The target is a thioredoxin family protein from Candidatus Helarchaeota archaeon.

Target sequence: MSKGEQEVDEELERIRKKKLQQLKYEVTHPKEDKPKFDTGGKVYWLSVLNFWELVRKYTKVVIECYADWCRPCKALEPILMKLASMHREILFAKLDIDKSAVIADQFQVQGVPTILFFRNGSLVDRQSGAIPIKTIEAHIRKFLG

Starting binder: GLEDMSQEELEELEFQVLRAMEVFREWMRSGASRQFSRRRRRRFFRRFMRLFRRMLRAIRRARAQ

Predicted starting complex, target first:
Amino acid sequence: MSKGEQEVDEELERIRKKKLQQLKYEVTHPKEDKPKFDTGGKVYWLSVLNFWELVRKYTKVVIECYADWCRPCKALEPILMKLASMHREILFAKLDIDKSAVIADQFQVQGVPTILFFRNGSLVDRQSGAIPIKTIEAHIRKFLG
Amino acid sequence: GLEDMSQEELEELEFQVLRAMEVFREWMRSGASRQFSRRRRRRFFRRFMRLFRRMLRAIRRARAQ
């Protein structure tokens, strides 16, 4: 292996370590930013890796807890998509209770579908069952308004 | 799985887990977590941290080949 190839490998290693150190710093010293209010009008997918960041990042979050075996959950999908496009200041998201059981247990999600309403990282409302769009809108006004 | 990921993908995943752990710790210190009893908060904290640590161990093992 030539000296030039060894020097390139060492430089790439240094760049990787510097990038990782910078990212670790950003995690422990986040910029003082206001929560973003524009979600892009999309429905997001939650996992154990992004749940807490998203629930903290956005002041208003609406989560459908679902499972692959849940037939009524399919009826909520177009409703959530419509609501997301209409309420860009609210993060609409889905959480698979089988893949994120620790989260579902913490918020006492016993059945699907269940809709969770978060404000500033706190659960403020919970609704079980496939409910119509007007009912979801009423809960948004009451608890996230 | 992890064995199918490149070294760059594994590094990014490790960073995502570390970030998730730190954000979770901040949520546990916040007023939002105080909706729950101390017993439930302790149980929740223990379960989540165990999950994150298990994920980190698996990722680091995969990075070591």

Every structure and effect described here is computed by prediction rather than measured.

Q: What happens when the starting binder takes Glu11→Phe and Phe36→Leu?

A: The pair is expected to reduce affinity sharply. Glu11 only grazes target Arg16, but Phe36, in a binder loop, rests on target Gln106 and Phe107. Leucine may cover that patch less well than a ring, though the variant has no reliable pose in which to check.

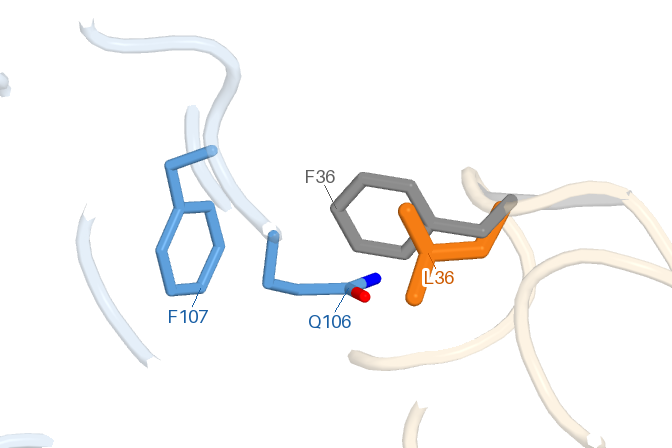
Phe36→Leu by target Gln106 and Phe107, overlaid on the earlier pose, with the old side chain gray, the new one orange and target residues blue. These views use one predicted model apiece and draw its polar contacts as dashes; the text goes by what most predictions agree on, which may be fewer bonds.

Q: How about Trp27→Gln, Arg40→Thr and Leu51→Phe?

A: These are predicted to be strongly deleterious. Gln27 still reaches target Trp52 and adds Arg56, but lacks the tryptophan's hydrogen bond to the target's Gly121 backbone. Thr40 gives up the arginine's hold on target Gln106 and Gln108, while Phe51 keeps the contact with target Val48. The binder shifts, and its second helix loses contacts along target residues 121 to 123, which may explain much of the cost.

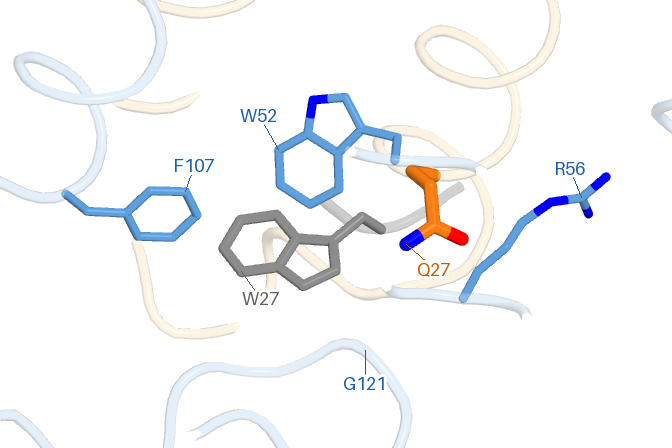
Trp27→Gln with target Trp52, Arg56, Phe107 and Gly121.

Q: What do Ala20→Trp, Glu22→Lys and Glu26→Trp do in the first helix?

A: They are expected to hurt badly, and no dependable pose emerges. Ala20 sits against target Leu49, where tryptophan may not fit. Glu22 hardly meets the target, but replacing Glu26 removes the negative charge that pairs with target Arg56.

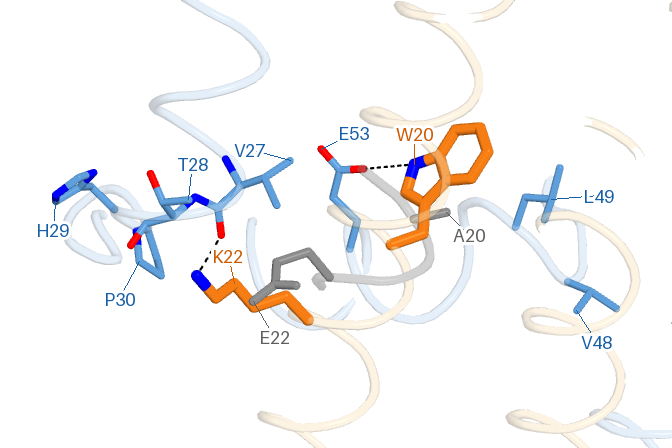
Ala20→Trp and Glu22→Lys near target Val27, Val48, Leu49 and Glu53.

Q: And Ala20→Gln with Phe24→Val and Met55→Lys?

A: A large loss of affinity is predicted. Ala20 and Met55 both lie on target Leu49, and Phe24 lies on target Trp52. The variant cannot be placed with confidence, plausibly because it brings polar and charged groups to a greasy patch while removing an aromatic ring.

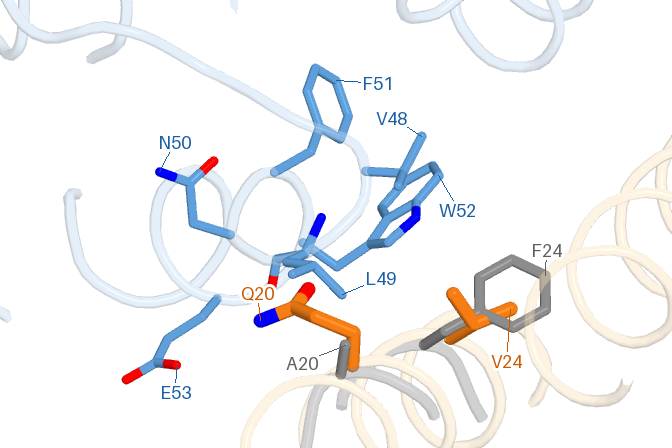
Ala20→Gln and Phe24→Val by target Leu49 and Trp52, overlaid on the earlier pose.

Q: What follows from Glu11→Trp, Ala20→Met and Phe44→Gln?

A: The set is predicted to be highly deleterious, with the pose left uncertain. Glu11 is peripheral, but Phe44, in the third helix, spans target Trp52, Val102 and Gln106, and glutamine offers much less nonpolar surface. Methionine suits target Leu49 chemically, yet may be too long for the alanine's space.

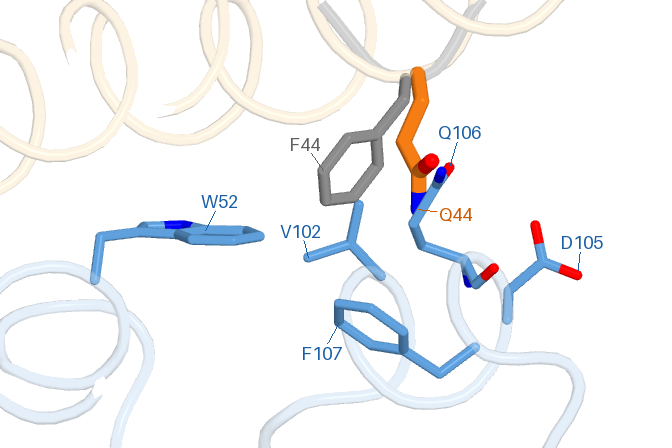
Phe44→Gln among target Trp52, Val102 and Gln106, overlaid on the earlier pose.

Q: Suppose the changes are Trp27→Leu, Ala32→His and Met55→Lys?

A: Affinity is expected to fall steeply, and no convincing complex is predicted. Leucine cannot make Trp27's side-chain hydrogen bond to target Gly121. Histidine may crowd the spot where Ala32 meets target Gly121 and Ser122, and lysine again puts a charge beside target Leu49.

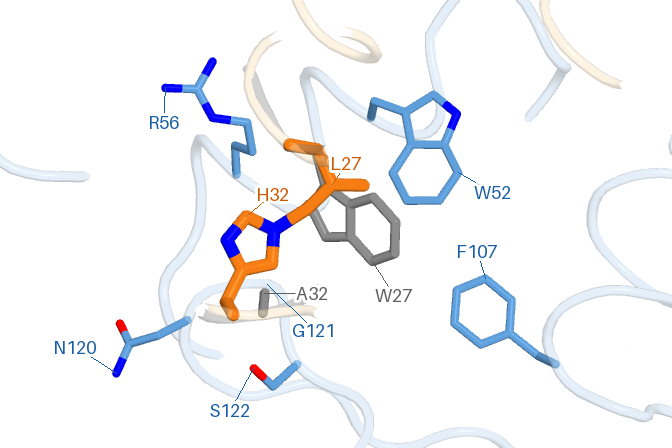
Ala32→His and Trp27→Leu by target Trp52, Gly121 and Ser122, overlaid on the earlier pose.

Q: Where do Ala20→Leu, Glu26→Lys and Leu51→Glu lead?

A: This variant is expected to hurt a great deal. Without a trustworthy pose, the old contacts are the only guide. Lys26 would face target Arg56 with a like charge, Glu51 would replace nonpolar packing on target Val48 with an acid, and position 20 again grows.

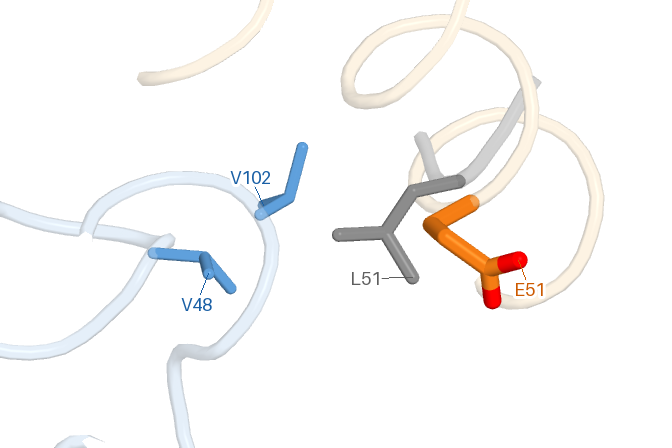
Leu51→Glu near target Val48 and Val102, overlaid on the earlier pose.

Q: What about Glu11→Leu, Val17→Met and Gln35→Leu?

A: The prediction is strongly deleterious, with no settled pose. Gln35, in the second helix, lies along target Ser122 and Leu123 and hydrogen bonds to the latter's backbone, which a leucine side chain cannot do. Val17 touches target Leu49, so a longer residue there could also disturb the fit.

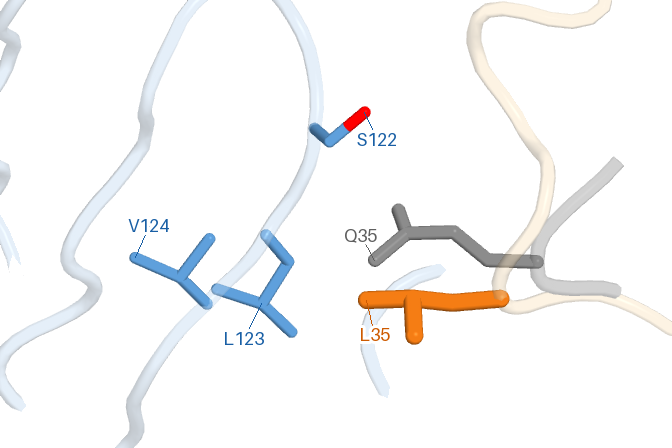
Gln35→Leu beside target Ser122, Leu123 and Val124, overlaid on the earlier pose.

Q: How does the binder respond to Phe24→Trp and Arg40→Leu?

A: Together they are expected to reduce affinity greatly, leaving the binder's position unresolved. Tryptophan is aromatic, but may be too large where Phe24 meets target Trp52. Leucine also forfeits Arg40's hydrogen bond to the target's Gln106 backbone.

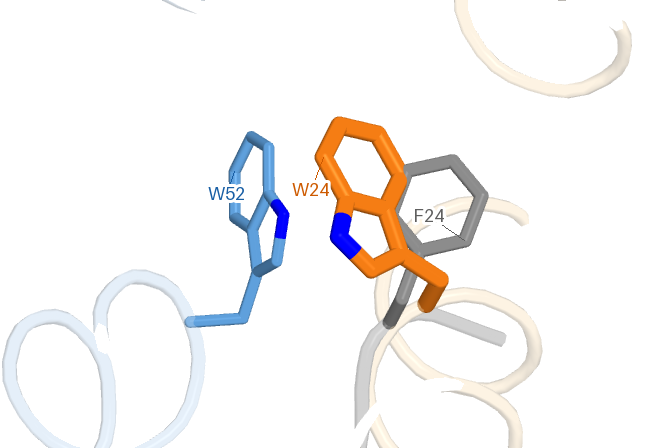
Phe24→Trp beside target Trp52, overlaid on the earlier pose.

Q: What is the effect of Val23→Glu, Phe44→Gln and Phe52→Leu?

A: They are predicted to hurt severely, and the pose is again unreliable. Val23 rests on target Trp52 and Glu53, so glutamate would bring one acid up to another. Phe44's broad contact is given up as well, whereas the binder's Phe52 only brushes target Val48.

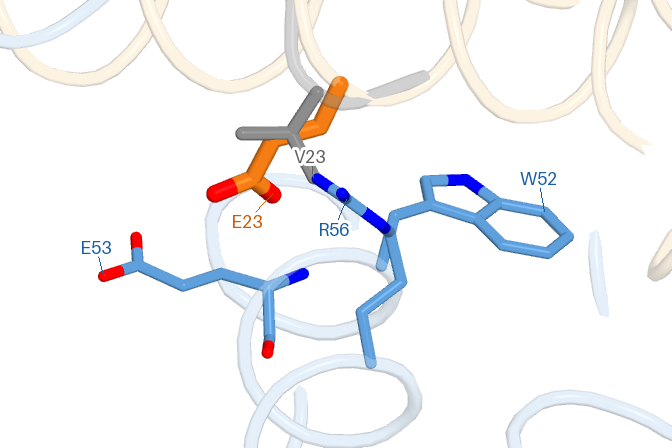
Val23→Glu near target Trp52, Glu53 and Arg56, overlaid on the earlier pose.

Q: What comes of Phe15→Leu and Val23→Leu?

A: This pair is expected to enhance affinity, and it replaces the starting design as the running best. The binder's Leu23 keeps valine's contacts with target Trp52 and Glu53 and extends to Arg56. Leu15 lightly touches the target's Leu23, where phenylalanine had no lasting contact. The extra nonpolar reach seems to outweigh Gln35's lost packing on target Leu123, though neither change is tested alone.

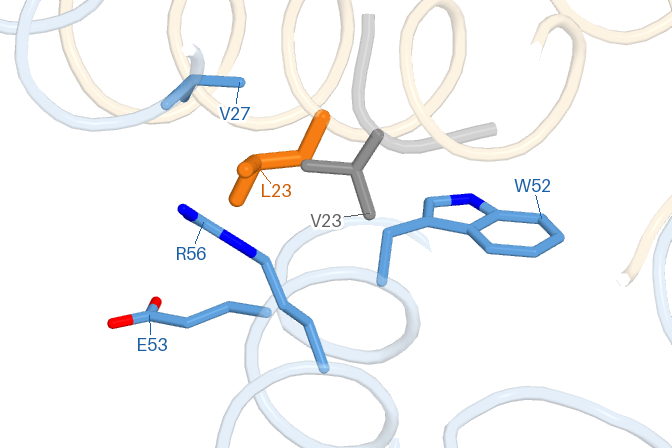
Val23→Leu with target Val27, Trp52, Glu53 and Arg56.

Q: From there, what do Leu15→Phe and Leu18→Ala do?

A: They are predicted to be deleterious, so both leucines stay. Restoring phenylalanine loses the light touch on target Leu23, and the binder shifts. Position 18 has no stable target contact in either form, so the contacts explain little of the loss.

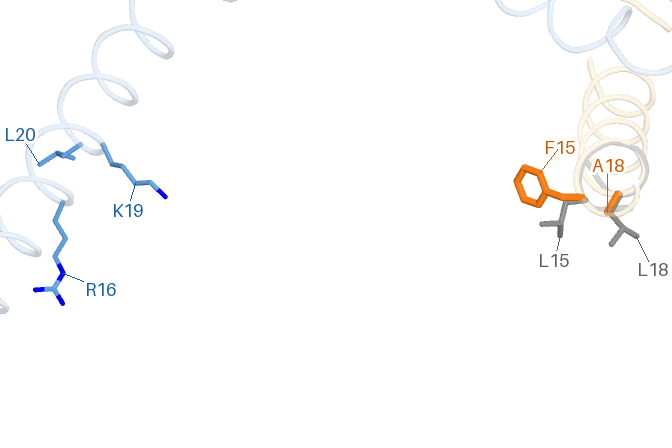
Leu15→Phe and Leu18→Ala near target Arg16, Lys19 and Leu20.

Q: And Gln16→Arg, Arg40→Ser and Phe48→Met?

A: These are expected to help, and all three join the running best. The binder's Arg16 skims target Asn50 and Glu53 as well as Leu49. Ser40 hydrogen bonds to target Gln106, replacing an arginine that in the preceding design bonds to the Asp105 backbone and lies on Gln106 and Gln108. Met48 keeps target Trp52 and Val102 but lets go of Val48 and Ile103. Flexible methionine may settle more easily, but the contacts do not clearly explain the gain.

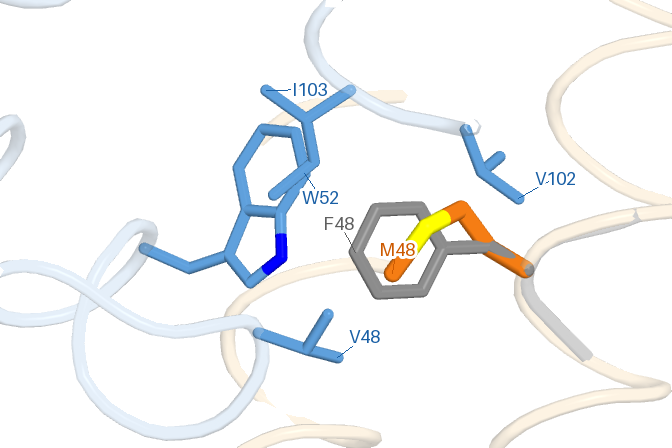
Phe48→Met among target Val48, Trp52, Val102 and Ile103, with the old binder overlaid on the new pose.

Q: How does this design take Ala20→Phe and Phe44→Ser?

A: A large drop in affinity is expected, and no credible pose is found. A ring now occupies the alanine's place against target Leu49, while serine is too small to span target Trp52, Val102 and Gln106. Crowding at one site and a hollow at the other are both plausible causes.

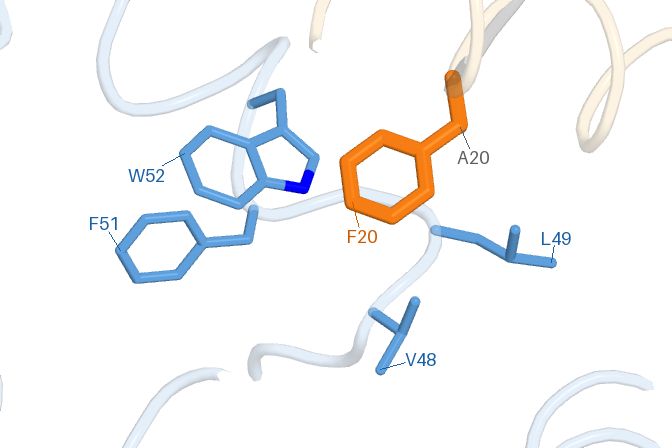
Ala20→Phe near target Val48, Leu49 and Trp52, overlaid on the earlier pose.

Q: What of Glu12→Phe, Gln35→Asp and Phe36→Arg?

A: The combination is predicted to hurt. Phe12 finds no steady partner, and the shorter Asp35 loses the bond to the target's Leu123 backbone. Arg36 bonds to the target's Gln106 backbone and lies on Gln108, but leaves Phe107. Although Met48 gains target Val48, Ser40 loses its hydrogen bond and Met55 leaves target Leu49.

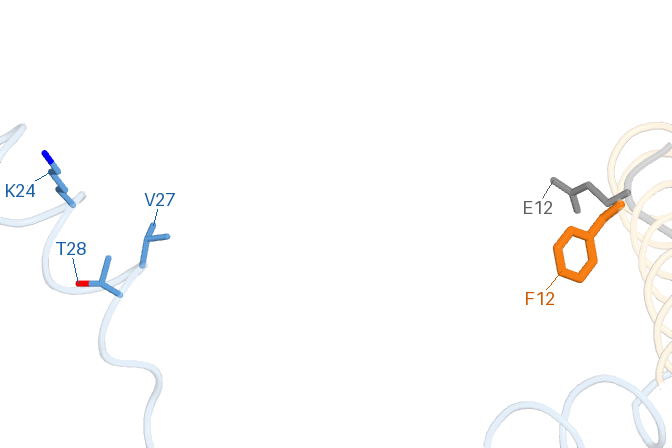
Glu12→Phe near target Lys24, Val27 and Thr28.

Q: What do Glu8→Gln and Arg54→Gln bring?

A: They are predicted to be neutral and are not kept. Gln8 gains packing and a hydrogen bond with target Arg16. Position 54 loses its faint contact with target Gly4 and Glu5, and Met55 slips off target Leu49. The gains and losses may simply cancel.

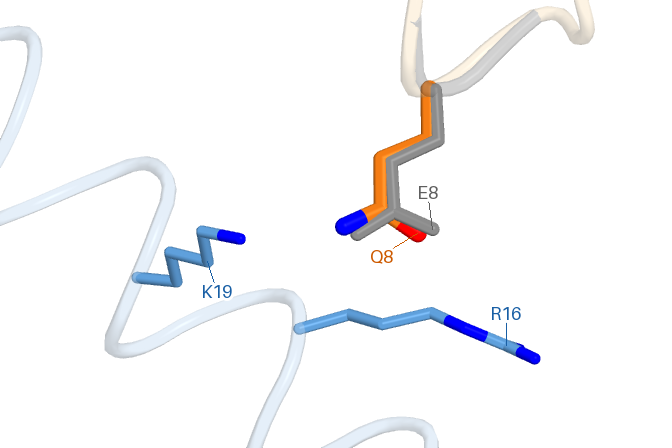
Glu8→Gln by target Arg16 and Lys19, with the old binder overlaid on the new pose.

Q: How do Arg16→Lys and Leu23→Phe compare?

A: Affinity is expected to stay about level, so the running best stands. Phe23 covers the same target Trp52, Glu53 and Arg56 as leucine, suggesting there is room for a ring. Lys16 grazes only target Leu49. The pose moves, separating the binder's Arg19 from the like-charged target Arg56, with no net benefit.

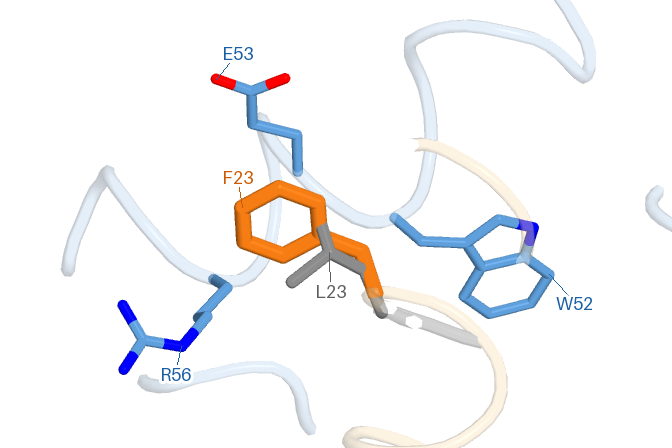
Leu23→Phe against target Trp52, Glu53 and Arg56.

Q: What results from Leu13→Phe, Gln35→Glu and Phe36→Ile?

A: These are expected to reduce affinity. Phe13 makes firmer contact with target Leu49, but Ile36 holds only target Gln106 and loses Phe107. Glu35 no longer bonds to the target's Leu123 backbone, perhaps because it lacks glutamine's hydrogen bond donor.

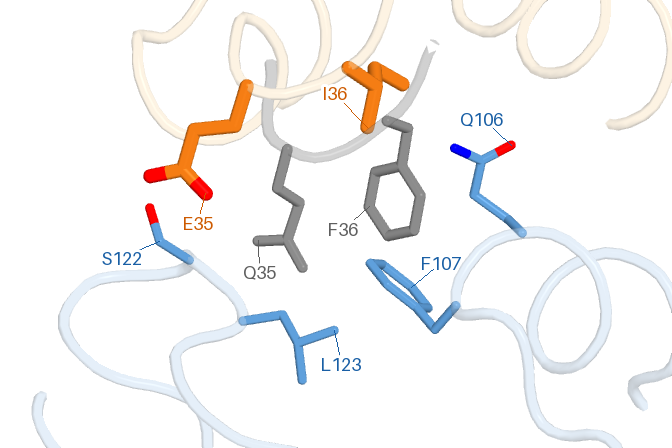
Phe36→Ile and Gln35→Glu with target Gln106, Phe107, Ser122 and Leu123.

Q: And what about Leu15→Glu with Phe36→Asn?

A: The pair is predicted to be deleterious. Leu15, which in the running best lies on target Val27, becomes a glutamate with no lasting contact. Asn36 just reaches target Gln106 and misses Phe107. The binder shifts and Ser40's hydrogen bond goes, probably reflecting the loss of nonpolar support.

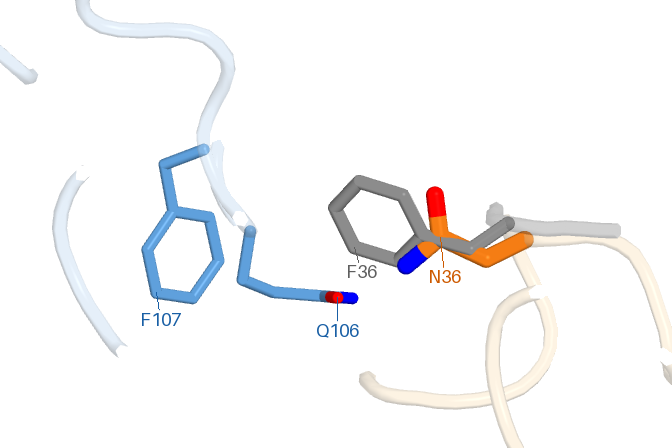
Phe36→Asn near target Gln106 and Phe107.

The best design overall carries Phe15→Leu, Gln16→Arg, Val23→Leu, Arg40→Ser and Phe48→Met. It is predicted to bind far better than the starting design, with a confidently modelled interface.

Final binder: GLEDMSQEELEELELRVLRAMELFREWMRSGASRQFSRRSRRRFFRRMMRLFRRMLRAIRRARAQ

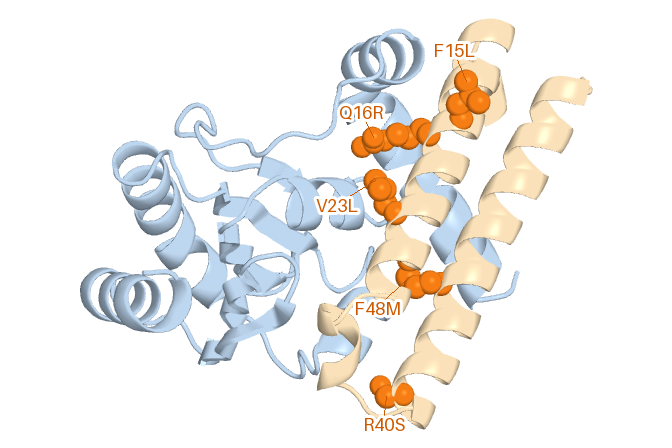
The final complex, with the target pale blue, the binder pale orange and the side chains that differ from the start as orange spheres.

Since every variant combines changes, the preferences at single positions are inferences. The predictions favor a nonpolar cradle around target Trp52, built from the binder's Leu23, Phe24, Trp27, Phe44 and Met48, with phenylalanine also tolerated at 23. Next to it, target Val48 and Leu49 are covered by the binder's Val17, Ala20, Leu51, Phe52 and Met55. Position 20 appears to need a small side chain, since all five larger replacements occur in variants with no reliable pose. Farther out, the predictions favor Phe36 on target Gln106 and Phe107, and Leu15 on target Val27.

The favored polar contacts run from binder Glu26 to target Arg56, Arg47 to Asp105, Ser40 to Gln106, and Trp27 and Gln35 to the backbones of Gly121 and Leu123. The predictions argue against bulk at binder position 20, charges on the nonpolar patch, and giving up the rings at 27, 36 and 44 or the amide at 35. New contacts at the rim show no predicted benefit when established ones are lost along the way.